# Side-chain substitutions in a minibinder against an HTH TetR-type domain protein

The target was an HTH TetR-type domain-containing protein from unclassified Bacteroidota.

Target sequence: METENTIIIKKAREIIMSEGIPRLSIHHLANELNMEEEQLHHRFSNEDDIILLILSDFEREIKEYVHQFSNSHEPAETELKLLFKRLYFIFLQNPFYLSIIFDSTLIKRNEGVKKSILRIKEVAENYLSTIIDAGKTENTFKTKVPTKVIAGIILSDFRTFMNDEYLLNEMVVTLKTKID

Starting binder sequence: SDEEYVFNIYLAYKSVFEEYGTEDLAKEYFRMYREYLKDPTPENADKVLAAWVKLFRRFIRRYDRANN

A model of the two together, with the target as the first chain:
Amino acid sequence: METENTIIIKKAREIIMSEGIPRLSIHHLANELNMEEEQLHHRFSNEDDIILLILSDFEREIKEYVHQFSNSHEPAETELKLLFKRLYFIFLQNPFYLSIIFDSTLIKRNEGVKKSILRIKEVAENYLSTIIDAGKTENTFKTKVPTKVIAGIILSDFRTFMNDEYLLNEMVVTLKTKID
Amino acid sequence: SDEEYVFNIYLAYKSVFEEYGTEDLAKEYFRMYREYLKDPTPENADKVLAAWVKLFRRFIRRYDRANN
């Protein structure tokens, strides 16, 4: 059974995906739901309150995936590939997360949104760093590049790699290669 | 926009790329990414991916040599 907030958030997600973040407004959302703007204003001061609820769901979801797999005994290279598949699955089910996470305007206009996005990125970056460090400890990843630098580069280009097996394999080979 | 996204990635990594002599590959990667955004064919996608692999590999390789 869906609550009224669930219905409102679902429509907001649809607007973001079909028309983009700038098209999300209380006015447009009210029209799409056949509601009065005042009904929405009782629940939300502005569109950013709705964005914050969406980001709260994303933060919870990514933390749960990390927690579920944090005690894996898989080799680091396998965990790296699985991390990308798991993140891709989240974005496949919630493609608007990519739109929100990488929108430069949102982080400038709302400190709460900025902090939420930074927390989400930090969760993914910390887990990726854990995998890279494990690969170095196993002596599987041979690179001397600092873990945080590798993690930062990989996550910054995530949209490029998200579900490309060739690129994931080449990334792993590169990390495993000893350079004299 | 997607073009803004690509440019912001370039700016974030510009100094790292310059330090290890990979700026030419970084420019090539971002050029190919912009071309893919304008004409998203499988061929252009493959060019973007190949360019990124070259960039990542050269950076790792040069860093490791400089710090061995």

All structures and binding effects described here are model predictions, and experiments might show otherwise.

1. The first trial tested I60L in the binder's third helix, where I60 rested against the target's V145 and T174. When this substitution was put into the binder, predicted affinity fell sharply, and the starting design was kept. No bound arrangement could be modelled with confidence. Leucine matches isoleucine in size but branches farther from the backbone, so the site may be sensitive to shape as well as hydrophobicity.

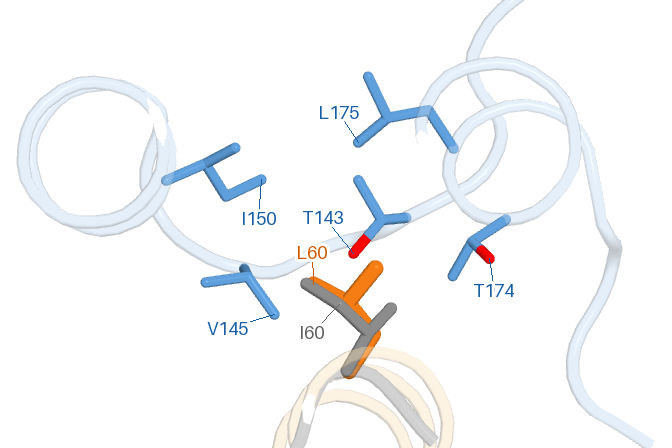
Close-up of I60L with target residues V145, T174 and L175; in the close-ups the old side chain is gray, the new one orange and the target's residues blue. In every panel, a dashed line is a polar contact in that particular model; the discussion ignores those that don't recur across predictions.

2. D2E lengthened an acidic side chain in the first helix that formed a salt bridge with the target's R159. Introduced into the starting design, it produced a large gain in predicted binding and was carried forward. E2 kept the bridge and also packed against the target's F102 and R159. The binder's S1 gained a backbone hydrogen bond to F102, and its Y5 and F17 reached the target's I101 and I153, respectively, although Y5 lost a hydrogen bond. The extra methylene probably let the charges pair while the helix settled more closely.

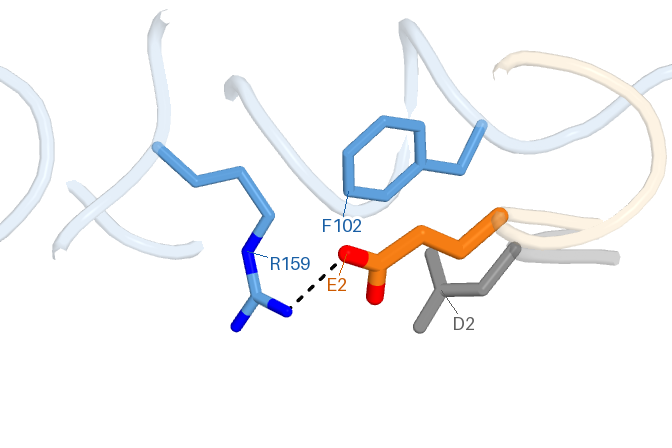
D2E with target residues F102 and R159, the old binder laid onto the new pose.

3. In V16L+K27E+N67H, the binder's V16 had grazed the target's V149, K27 had no lasting partner, and N67 had made a backbone hydrogen bond to the target's K144. The set outperformed the best design so far in predicted binding and took its place. L16 now also brushed I153, E27 stayed free, and H67 kept the backbone bond. The binder's Y29, L49 and W52 gained contacts with the target's T160, while others with K108 and F161 were lost. The small local changes did not explain the gain, and no single substitution could be credited.

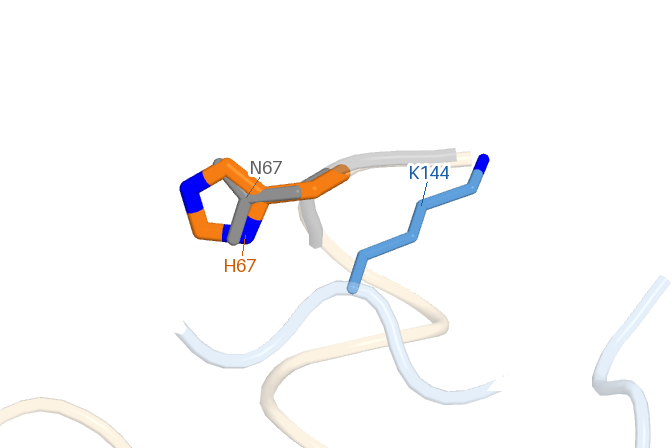
N67H beside target residue K144.

4. R57M altered a third-helix arginine that formed a salt bridge with the target's E170. With methionine in place, predicted affinity dropped steeply, and the design from trial 3 was retained. M57 lay against the target's E170, M171 and T174, while the binder's first helix lost some hydrogen bonds. Nonpolar packing apparently could not replace a complementary charge beside E170.

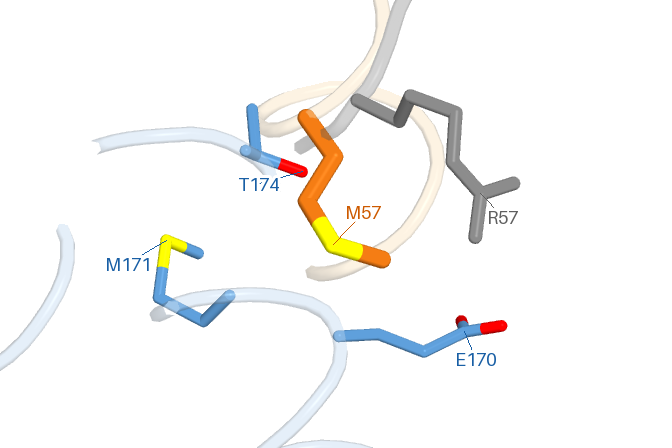
R57M with target residues E170, M171 and T174.

5. L16V+L49I+F56M changed three hydrophobic binder residues. L16 had lightly touched the target's V149 and I153, L49 had packed on T160, D164 and L167, and F56 had sat among I153, I154, M171, T174 and L175. The set produced a loss in predicted binding and was dropped. V16 only brushed V149, I49 moved to Y166 and L167, and M56 retained just I153. A flexible methionine may have filled this hydrophobic patch less well than a broad ring, though the other substitutions could have contributed.

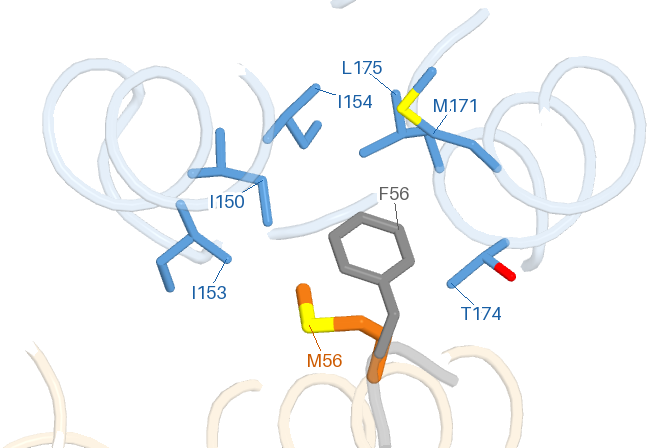
F56M with target residues I153, I154, M171, T174 and L175.

6. E4I+F17L+F56W involved the binder's E4, hydrogen-bonded to the target's S104, its F17, packed on I153, and again F56 in the hydrophobic patch. This variant fell far short of the best design so far in predicted binding and was set aside. The binder shifted on the target, and neither I4 nor L17 held a steady contact. W56 reached the target's I150 but left I154 and M171. The larger ring may have displaced the binder, but its effect could not be separated from the first-helix losses.

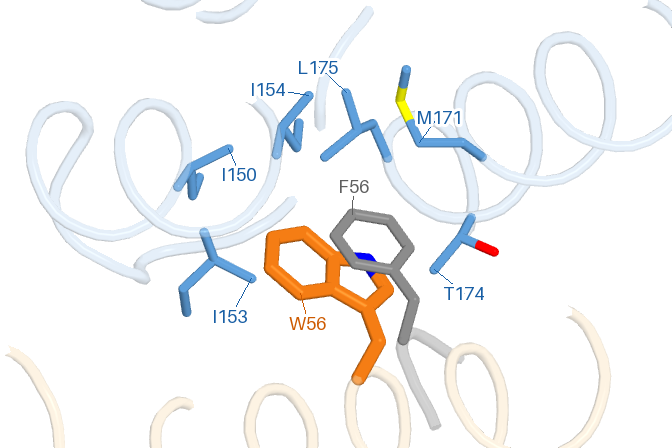
F56W with target residues I150, I153, I154, M171, T174 and L175.

7. E4D+V53L+F56Y shortened the binder's hydrogen-bond partner for S104, enlarged the valine resting on the target's E170, and added a hydroxyl to the ring in the hydrophobic patch. Together these lowered predicted affinity greatly and were not kept. D4 still bonded to S104, but L53 only skimmed E170 and T174. Y56 contacted the target's I150, T174 and L175, giving up I153, I154 and M171. A hydroxyl is costly to bury without a partner, which may have been part of the penalty.

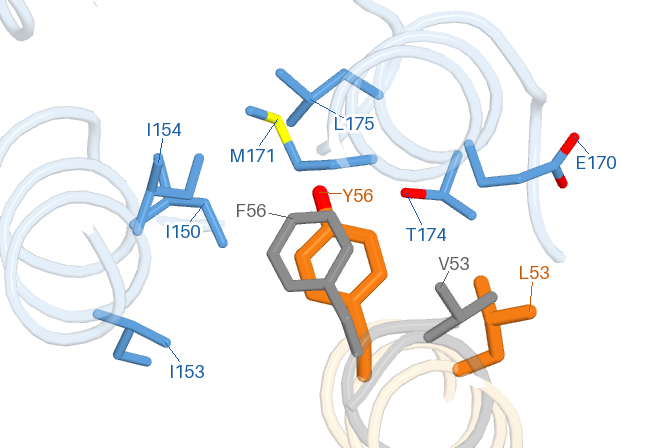
F56Y and V53L with target residues I150, I153, E170, M171 and T174.

8. Y29H replaced a second-helix tyrosine that hydrogen-bonded to the target's D157 and T160 and packed on D157. It produced essentially no net change in predicted binding, so the best design so far kept its tyrosine. The shorter H29 made only glancing contact with D157. The lost hydrogen bonds apparently added little, perhaps because water could satisfy the same groups.

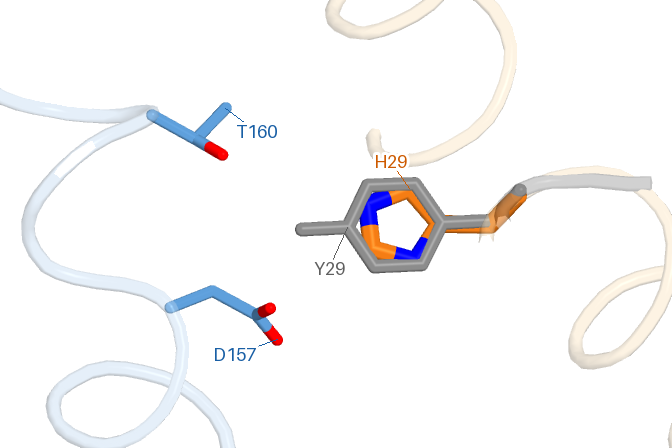
Y29H with target residues D157 and T160.

9. F17L was next tested alone, at the first-helix position that leaned on the target's I153. It underperformed the best design so far by a wide margin in predicted binding and was rejected. L17 found no stable partner, and the binder's S1, Y5 and Y13 lost contacts with the target's F102, I101 and G152, respectively. The ring's reach probably helped seat the whole helix. This substitution could therefore have accounted for much of the loss in trial 6.

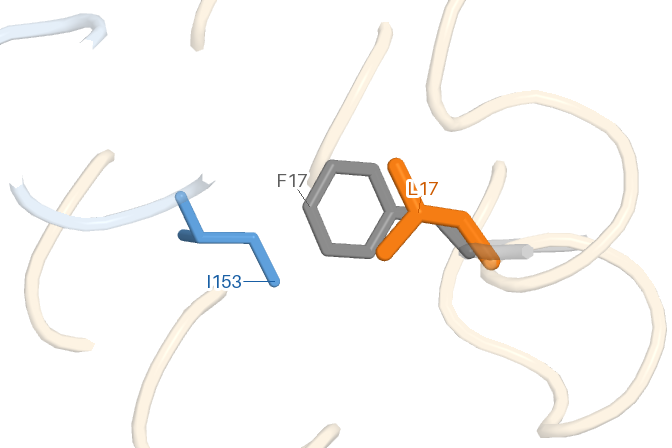
F17L beside target residue I153.

10. S1A+I9K+Y13H acted on the binder's N-terminal stretch. S1 had shared a backbone hydrogen bond with the target's F102, I9 had packed on S156, and Y13 had both packed on G152 and I153 and hydrogen-bonded to their backbone. With these substitutions, predicted affinity fell markedly, and none was retained. A1 disengaged, and H13 kept the packing without the hydrogen bonds. K9 stayed on S156 and added a salt bridge to the target's D157, which apparently did not offset the costs of the set.

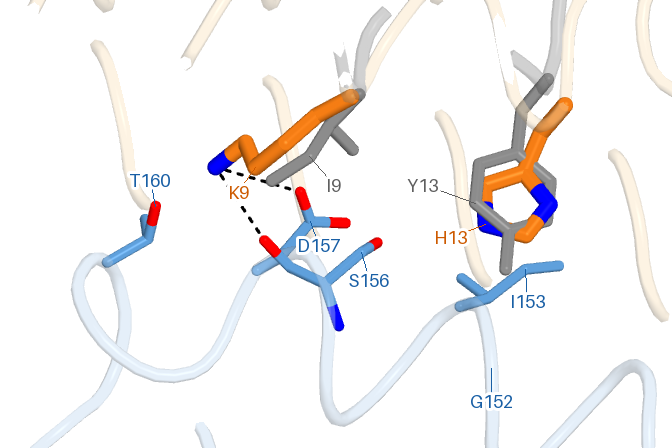
Y13H and I9K with target residues G152, I153, S156 and D157.

11. Y33Q+W52V+F56Y changed three binder aromatics. Y33 had grazed the target's R159 and T160, while W52 had hydrogen-bonded to D157 and covered D157, T160, F161, L167 and M171, next to the patch held by F56. The set caused a large loss in predicted binding and was discarded. Q33 remained marginal, and V52 touched only L167. Y56 packed on I153, F161 and M171 and bonded to D157. It seemed to take over part of the tryptophan's role at the expense of much of its own site.

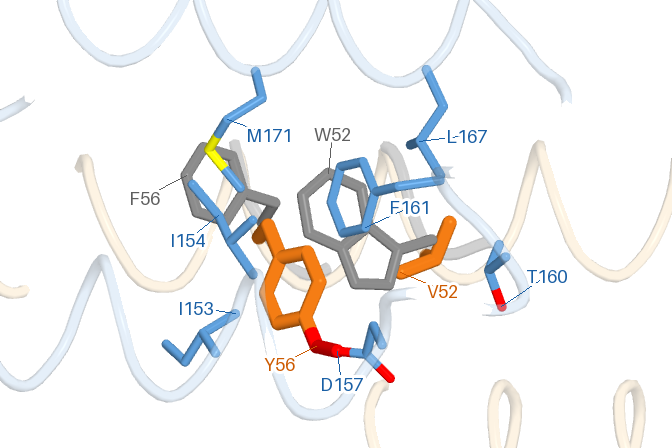
F56Y and W52V with target residues I153, D157, F161, L167 and M171.

12. E2D+I9V+H67N restored two starting residues and trimmed the isoleucine on the target's S156. The binder's E2 had engaged F102 and R159, and its H67 had made a backbone bond to K144. Predicted binding stood far below that of the best design so far, which remained unchanged. V9 still met S156, N67 scarcely reached K144, and D2 kept the salt bridge but lost F102. The S1 and Y5 contacts gained in trial 2 also vanished, supporting the inference that length mattered at position 2.

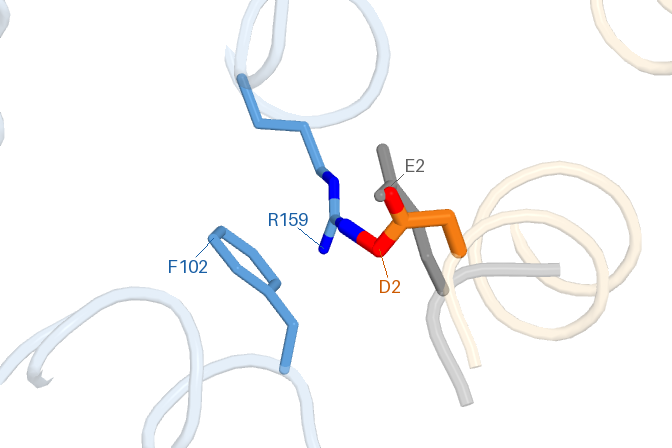
E2D with target residues F102 and R159.

13. E2V+F56W+I60Y exchanged the binder's partner for the target's R159 and enlarged both F56, in the hydrophobic patch, and I60, against V145 and T174. When these were put into the binder, predicted affinity fell heavily, and the variant was abandoned. No reliable complex emerged, so contacts offered no explanation. Crowding by two larger rings and removal of the charge were both plausible causes.

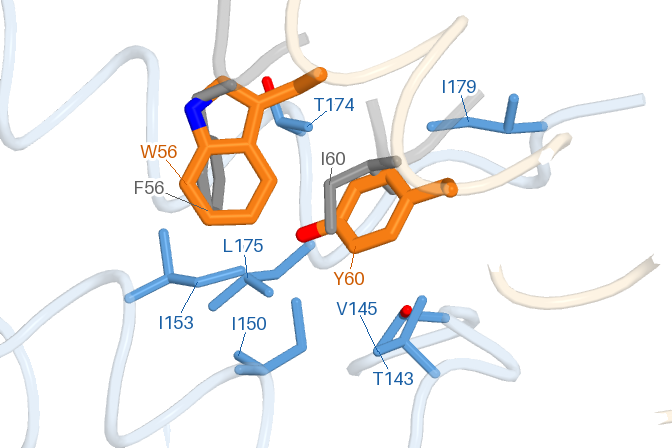
F56W and I60Y with target residues V145, I153, T174 and L175.

14. E2S+Y13L+Y63P replaced the binder's E2, paired with the target's R159, its Y13, bonded to the backbone of G152 and I153, and its Y63, lying along K144, V145 and P146. The set produced a large loss in predicted binding and was not adopted. Its placement on the target was too uncertain to interpret. Serine lacks the charge, leucine lacks the hydroxyl, and proline tends to break helices, so any of them might have contributed.

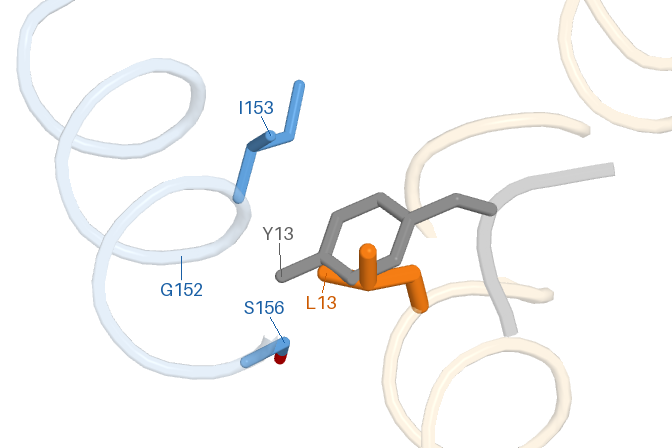
Y13L with target residues G152, I153 and S156.

15. In S1T+Y33W+R57D, the binder's S1 had made a backbone bond to the target's F102, Y33 had skirted R159 and T160, and R57 had paired with E170. The variant performed far worse than the best design so far in predicted binding and was rejected. T1 preserved the backbone bond, W33 had no steady contact, and D57 merely brushed T174. Losing the salt bridge was a likely cause, as in trial 4, possibly compounded by placing an acid near E170.

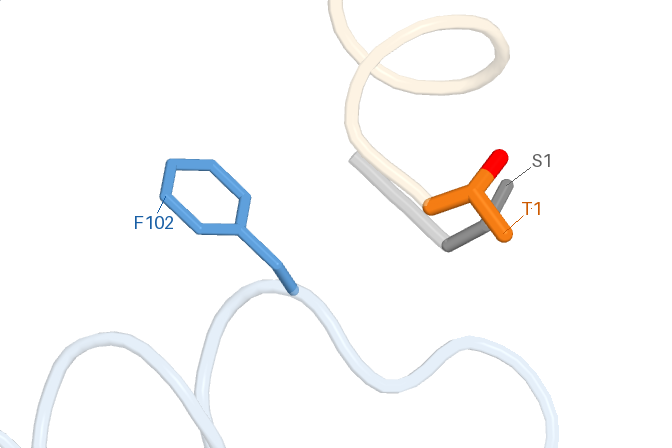
S1T beside target residue F102.

The best design overall came from trial 3 and carried D2E+V16L+K27E+N67H. Its predicted binding was far better than that of the start, and its interface was modelled with confidence.

Final binder sequence: SEEEYVFNIYLAYKSLFEEYGTEDLAEEYFRMYREYLKDPTPENADKVLAAWVKLFRRFIRRYDRAHN

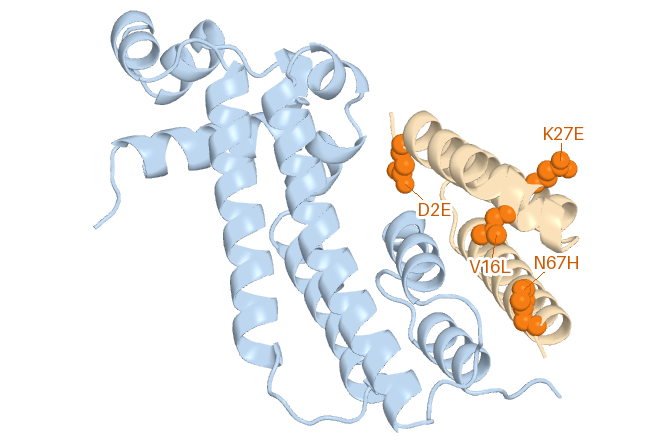
The whole final complex, with the target pale blue, the binder pale orange and the side chains that differ from the start as orange spheres.

Against this target, the predictions favored a hydrophobic center flanked by complementary charges. Single substitutions gave the clearest evidence: the binder did best with glutamate at position 2 for the target's R159 and F102, phenylalanine at 17 for I153, arginine at 57 for E170, and isoleucine at 60 for V145 and T174. Combined substitutions suggested, less directly, keeping tyrosine at 13 for the backbone of G152 and I153, tryptophan at 52 for D157 and the surface around F161, and phenylalanine at 56 for the patch from I153 to L175. Position 29 tolerated histidine. The predictions argued against shortening the acid at 2, removing the positive charge at 57, and assuming that one hydrophobic side chain could stand in for another, since even leucine at 17 or 60 carried a large predicted cost.